User: How does this starting minibinder sit on its target, a single-stranded DNA-binding protein from Microbacterium?

Target: MIDTVTVVGRVATEPTPGRTSAGVPVTNFRLASTHRRFDAASGSWVDAGTNWFSIAAFRQLAEHARASLRVGDSVIVSGRLRVRPWESNGKQGTSVDIDADTIGHDLRWGTTAYRPSARPSPAEAGESGDHTTADDEARDAWDQPVETEAA

Starting binder: SKPYSEETVMSLAILAMDYANENPDAEKAKKLIEKVMKIMEPYLGNKNIRGLYRYLKKMKRELEKQ

Structure prediction before any mutation:
Amino acid sequence: MIDTVTVVGRVATEPTPGRTSAGVPVTNFRLASTHRRFDAASGSWVDAGTNWFSIAAFRQLAEHARASLRVGDSVIVSGRLRVRPWESNGKQGTSVDIDADTIGHDLRWGTTAYRPSARPSPAEAGESGDHTTADDEARDAWDQPVETEAA
Amino acid sequence: SKPYSEETVMSLAILAMDYANENPDAEKAKKLIEKVMKIMEPYLGNKNIRGLYRYLKKMKRELEKQ
């Protein structure tokens, strides 16, 4: 069973390229979905919280995300959800991870210029046959702590 | 020293961006952006905060055209 999720938020960290141990390209960034509302009665913002997601994109999507996304961009991400506990230096928490299947710019707030990429050759397409297994391997290589401190 | 964590500063920046997109009052949005940018200034050594700062600066310029 795989939990699928769709989230809308902003790119909060620079998309970082990498590779799995099997050489599969990966791009990682954090997505922030901030839930605040203006309280007209008080004239101030009421904190409804920020949801932080760790996004990983693989193979061709990794390359396109790195080329297309910048810090601050509003995006929609659909993919496979993992909720992972972590523990480091006596601290513990929960990581909410998404292995992205699809990423798009949120066009409510801006325009884009779409440039389609060349289709992969039949040989390249054949080498990418087991999408799920390759994504799992790339996800394992991405499992490093985010530099942003929780304070 | 810096009174906020970097993650808090990033959350404030994102809140300001969302407020500016959703609020029809351009003057209120511009003032919030300016306030948040001042909070961010001691943190511009962080490249991600610097990127968010540049994004807010562009939003402010767009609001000034309205």
């Amino acid at each position: 069973m795989i939990d699928t999720v769709t989230v809308v938020g902003r790119v909060a960290t620079e998309p970082t390229p990498g590779r799995t141990s099997a050489g599969v390209p990966v791009t990682n960034f954090r997505l922030a979905s901030t839930h605040r509302r203006f309280d007209a009665a008080s004239g101030s913002w009421v904190d409804a919280g920020t949801n932080w997601f760790s996004i990983a994109a693989f193979r061709q999507l990794a390359e396109h995300a790195r080329a297309s996304l910048r810090v601050g961009d509003s995006v929609i991400v659909s993919g496979r959800l993992r909720v992972r506990p972590w523990e480091s230096n006596g601290k513990q928490g929960t990581s909410v991870d998404i292995d992205a299947d699809t990423i798009g710019h949120d066009l409510r707030w801006g325009t884009t210029a779409y440039r389609p990429s060349a289709r992969p050759s039949p040989a390249e397409a054949g080498e990418s046959g087991d999408h799920t297994t390759a994504d799992d391997e790339a996800r394992d290589a991405w499992d490093q702590p985010v530099e942003t401190e929780a304070a | 020293s810096k009174p906020y964590s970097e993650e808090t500063v990033m959350s404030l920046a994102i809140l300001a961006m969302d407020y500016a997109n959703e609020n029809p009052d351009a003057e209120k949005a511009k003032k919030l952006i300016e306030k948040v940018m001042k909070i961010m200034e001691p943190y511009l050594g962080n490249k991600n905060i610097r990127g968010l700062y540049r994004y807010l600066k562009k939003m402010k310029r767009e609001l000034e055209k309205q």

Advisor: Helices 1 and 3 lie against the target's strands and adjoining loops. On helix 1, M10 touches target A12 and W52, I14 and M17 rest on target R10, and D18 forms a salt bridge with that arginine. N21 and E22 meet target W109. Helix 3 sets N48, L52 and Y55 against target T13, V71 and G72, respectively. All structures and binding changes here come from computed models, not measurements.

User: Binder S5 sits in a loop, with no persistent target contact. What does S5F do?

Advisor: It is predicted to impair binding. The phenylalanine finds no lasting partner either, so the contacts leave the loss unexplained.

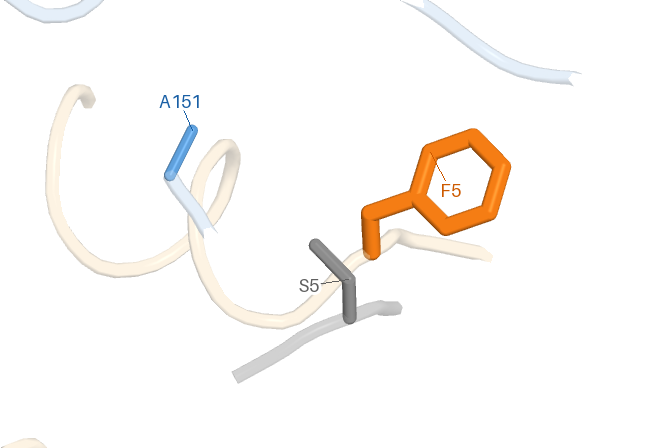
S5F near target A151, with the old side chain gray, the new one orange and target residues blue. Each close-up shows one of several predicted models, with close polar atoms joined by dashes; a bond that most other predictions lack is treated as absent in the text.

User: What about S5V+I14N+Y19W+G51M? Besides loop residue S5, this changes I14, on target R10, and Y19 and G51, which graze target F38 and V71.

Advisor: Predicted binding is sharply reduced, with no reliable placement for the mutant. Making I14 polar may remove useful packing, but the mutations cannot be judged separately.

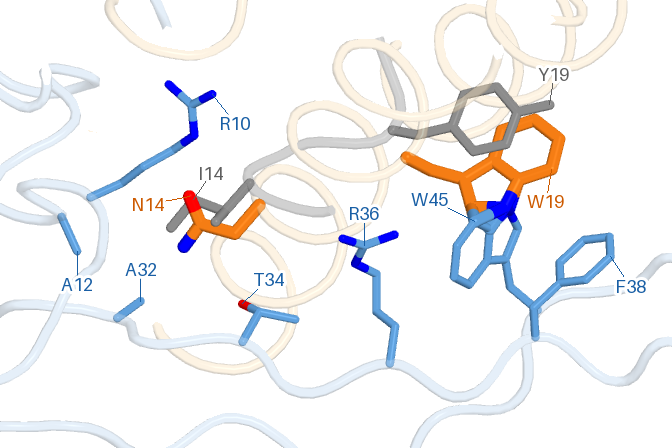
I14N and Y19W with target R10, A12, A32, T34, R36, F38 and W45.

User: Binder N48 lies against target T13 and hydrogen-bonds to the backbone of target E14. How does N48W fare?

Advisor: It underperforms badly in silico, and its binding mode is uncertain. Tryptophan may be too bulky beside this target loop.

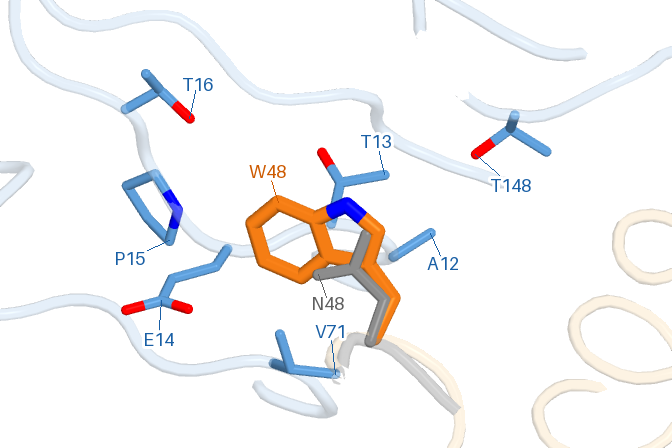
N48W overlaid on the parent's pose, near target T13, E14 and V71.

User: And L15Q? The leucine, on helix 1, contacts target T34 and R36.

Advisor: This is expected to enhance affinity, so it becomes the parent. Q15 touches target T34 and W45, while binder S11 and D18 gain hydrogen bonds to target T50 and T34, respectively. A polar side chain probably suits this threonine-rich patch and lets its neighbors settle closer.

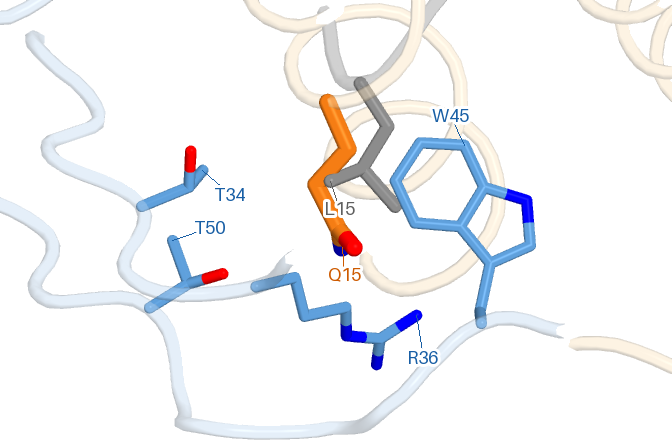
L15Q with target T34, R36, W45 and T50.

User: In this parent, M17 covers target R10 and G72. What happens with M17A?

Advisor: Predicted binding is improved, and the mutation carries forward. A17 still touches target R10, but the binder shifts. Its N21 now hydrogen-bonds to target R10 and its Y55 to the backbone of target G72, while N48 loses its bond to target E14. Trimming methionine plausibly makes room for these polar groups to approach.

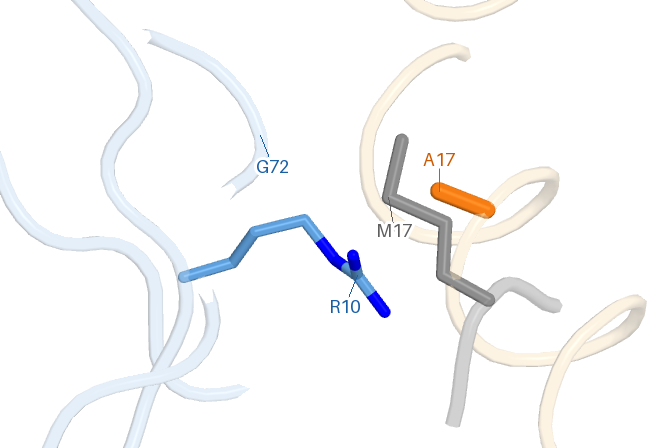
M17A with target R10 and G72.

User: Consider S11D+D18E+G51F+L52F. S11 brushes target T50 and W52, D18 bonds with target R10 and T34, G51 skims target V71, and L52 sits on target A12 and V71.

Advisor: The mutant is far inferior by the score and has no dependable pose. Adjacent phenylalanines could crowd target V71, and a longer acid could misalign D18's bonds, though neither effect is isolated.

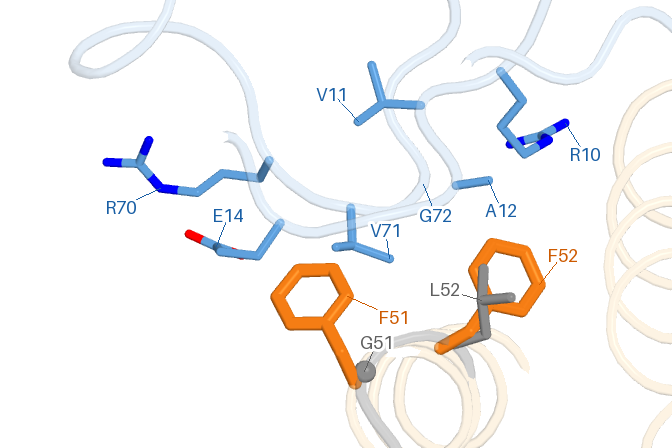
L52F and G51F overlaid on the parent's pose, near target A12, V71 and G72.

User: What of G51A alone, where helix 3 passes lightly over target V71?

Advisor: Predicted binding is essentially unchanged, so the parent keeps glycine. Alanine does rest against target V71; its methyl group seems to fit without adding much.

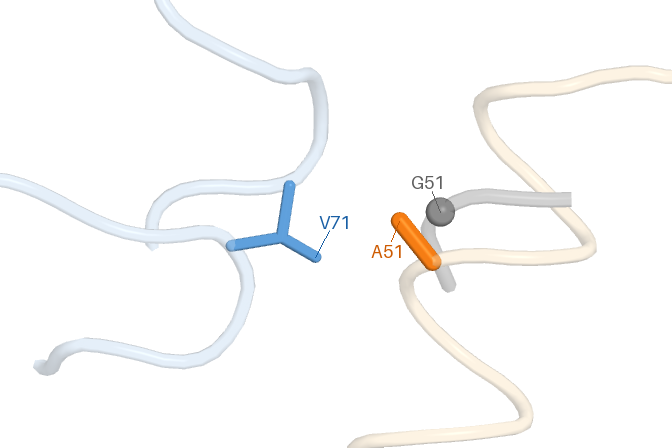
G51A with target V71.

User: Binder E6, early in helix 1, touches target T148 and hydrogen-bonds to its backbone. What does E6A do?

Advisor: Affinity is expected to stay about level, and the mutation is not kept. A6 only grazes target T148 and E149, suggesting that the bond to the target's tail contributes little.

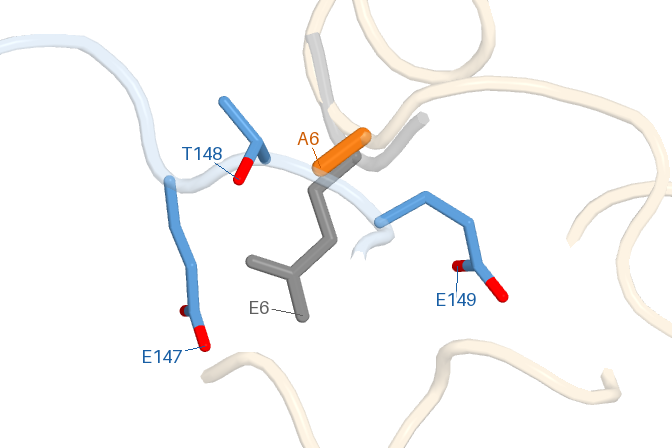
E6A with target E147, T148 and E149.

User: How about L52I, replacing the leucine against target A12 and V71?

Advisor: That is expected to reduce affinity. I52 keeps target V71 but loses A12, and the pose moves. Binder Q15 gains contact with target W45 and binder E22 a salt bridge with target R37, apparently without compensating. Branching nearer the backbone may fit this spot less well.

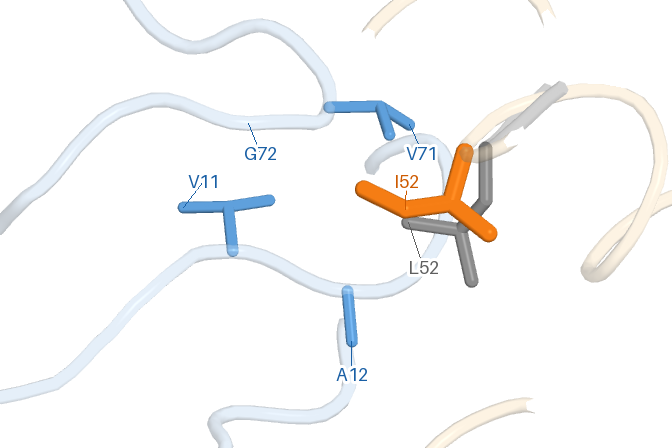
L52I with target V11, A12, V71 and G72.

User: Take E7D+I14R+N21P+Y55N. E7 skims target W52 and the tail, and I14 nestles against target R10, A12 and A32. N21 and Y55 hydrogen-bond to target R10 and touch target W109 and G72, respectively.

Advisor: The combination is predicted to impair binding severely, leaving no credible arrangement. Arginine beside target R10 could be repelled, proline could distort helix 1, and asparagine lacks tyrosine's reach. Their individual shares are unknown.

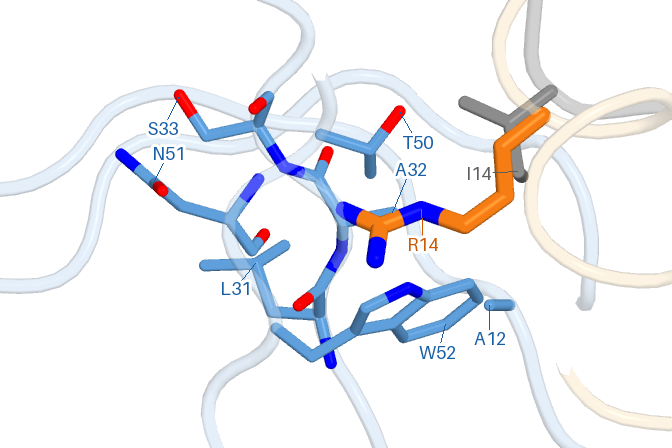
I14R overlaid on the parent's pose, near target A12, A32, T50 and W52.

User: Would E6N change anything, given the glutamate's bond to target T148?

Advisor: It performs much like the parent in silico and is set aside. N6 holds no stable target contact, so, as with alanine, that bond looks dispensable.

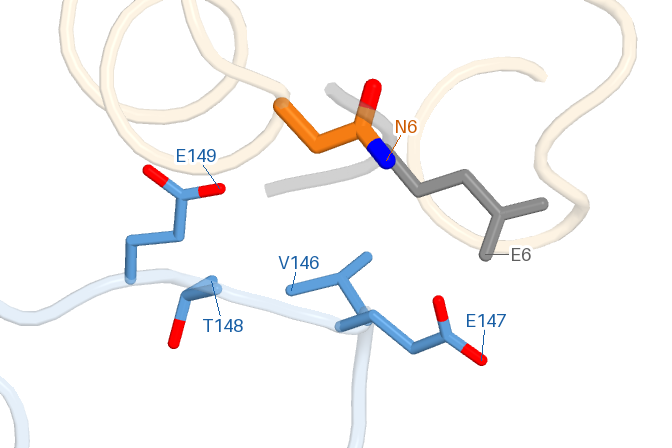
E6N with target V146, E147, T148 and E149.

User: And I14L, in the spot lined by target R10, A12 and A32?

Advisor: A large drop in affinity is predicted. L14 touches target R10 and W52, leaving both alanines, and the binder moves. Q15 picks up target T34, but D18 loses its hydrogen bond to that threonine and N21 its bond to target R10. Isoleucine's shape, beyond its hydrophobicity, seems to keep the surrounding bonds aligned.

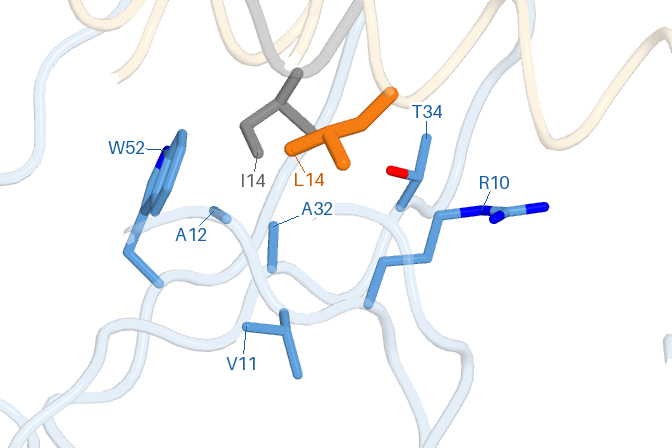
I14L with target R10, V11, A12, A32, T34 and W52.

User: Binder E7 only brushes target W52, V146 and E147. What does E7I give?

Advisor: Predicted binding is about the same, so E7 stays. Isoleucine lies against target W52, V146 and E149, but extra packing at this edge seems to count for little.

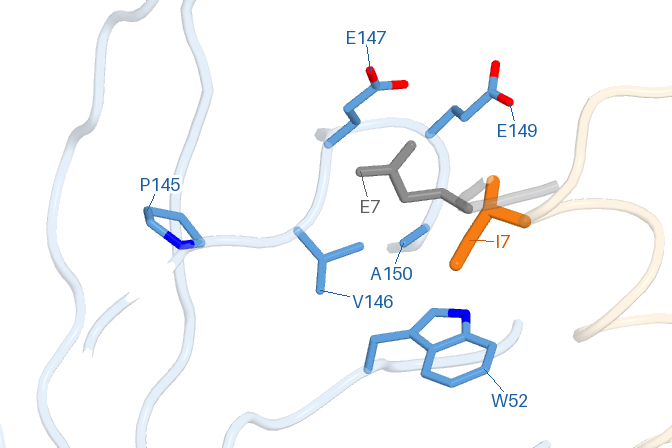
E7I with target W52, V146, E147 and E149.

User: What about E7R+Y19F+E22D+N48H? E7 makes those light contacts, Y19 grazes target R36, E22 pairs with target R36 and touches W109, and N48 meets target T13.

Advisor: This mutant underperforms in silico. R7 rests on target W52, F19 has no regular partner, and D22 keeps its salt bridge but leaves target W109. H48 retains target T13 and, like binder M10, reaches target W142. Binder N21 loses its bond to target R10. The lost contacts may outweigh the gains, but no single mutation can be blamed.

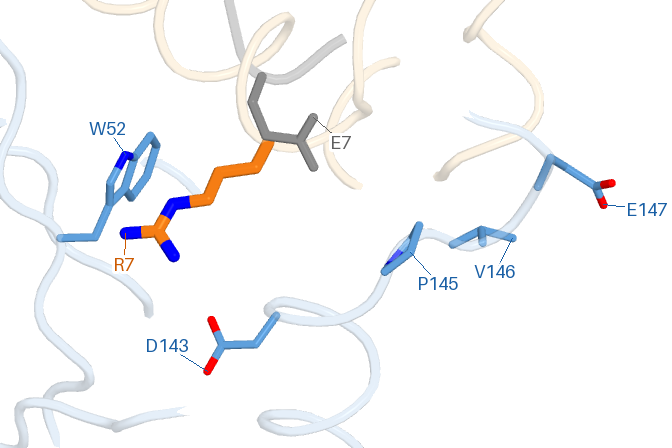
E7R with target W52, D143, P145, V146 and E147.

User: How does I14Y+D18L+G45E+L52H fare? I14 and L52 share target A12, D18 bonds with target R10 and T34, and loop residue G45 skims target A150.

Advisor: It is markedly inferior by the score, with no trustworthy docking position. Leucine cannot make D18's polar bonds, and rings at 14 and 52 may fit poorly, though these causes remain entangled.

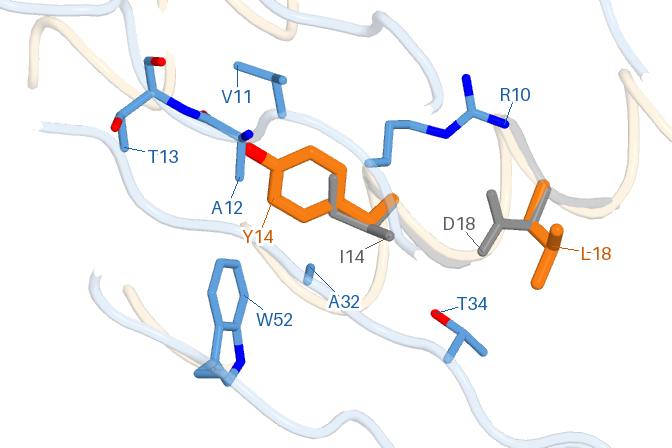
I14Y and D18L overlaid on the parent's pose, near target R10, A12, A32 and T34.

User: And S11E+N21D+L32R+G51A? S11 brushes target T50 and W52, N21 bonds to target R10 and touches W109, L32 on helix 2 has no lasting target contact, and G51 grazes target V71.

Advisor: Together they are predicted to improve binding, and all are kept. E11 lies against target T50 and W52, hydrogen-bonding to the latter. D21 forms a salt bridge with target R10 while retaining W109, R32 pairs with target D47, and A51 rests on target V71. Binder Q15 gains packing on target T34 and a hydrogen bond to target T50, and binder D18 bonds to the backbone of target T34. Better charge pairing is a plausible reason. Only G51A is also seen alone, where it makes little difference, so none of the others can be singled out.

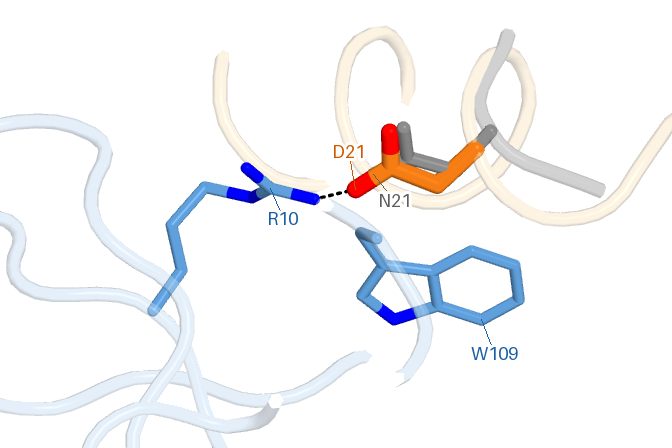
N21D with target R10 and W109.

User: Which design comes out best overall?

Advisor: The one carrying S11E+L15Q+M17A+N21D+L32R+G51A. It is far superior to the start by the score, and its modelled interface is confident.

Final binder: SKPYSEETVMELAIQAADYADENPDAEKAKKRIEKVMKIMEPYLGNKNIRALYRYLKKMKRELEKQ

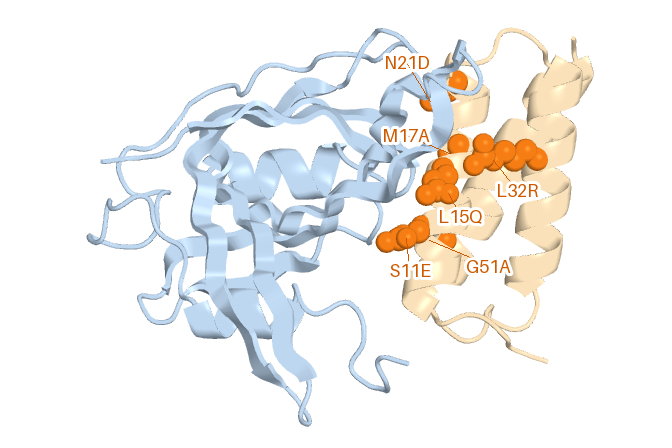
The whole final complex, with the target pale blue, the binder pale orange and side chains that differ from the start as orange spheres.

User: What does this target want from a binder?

Advisor: The predictions favor an interface organized around target R10. Binder D18 and D21 supply acids for it, Y55 hydrogen-bonds to both it and target G72, and a small residue at 17 appears to leave them room. Beside these, hydrophobic shape matters: isoleucine at 14 against target R10, A12 and A32, and leucine at 52 against target V71. Binder M10 covers target A12 and W52, though no mutant probes it.

Around that center, the models favor glutamine at 15 near target T34 and T50. The best design also pairs binder E11 with target W52, E22 with target R36, and R32 with target D47, although their separate contributions are unresolved. Binder position 51 accepts glycine or alanine, and the single mutations at 6 and 7 matter little.

The predictions argue against swapping leucine and isoleucine at 14 or 52, a bulky tryptophan at 48, and phenylalanine at 5. Large rings at 51 and 52, proline at 21 and replacing D18 also look risky, but that evidence comes only from combined mutations.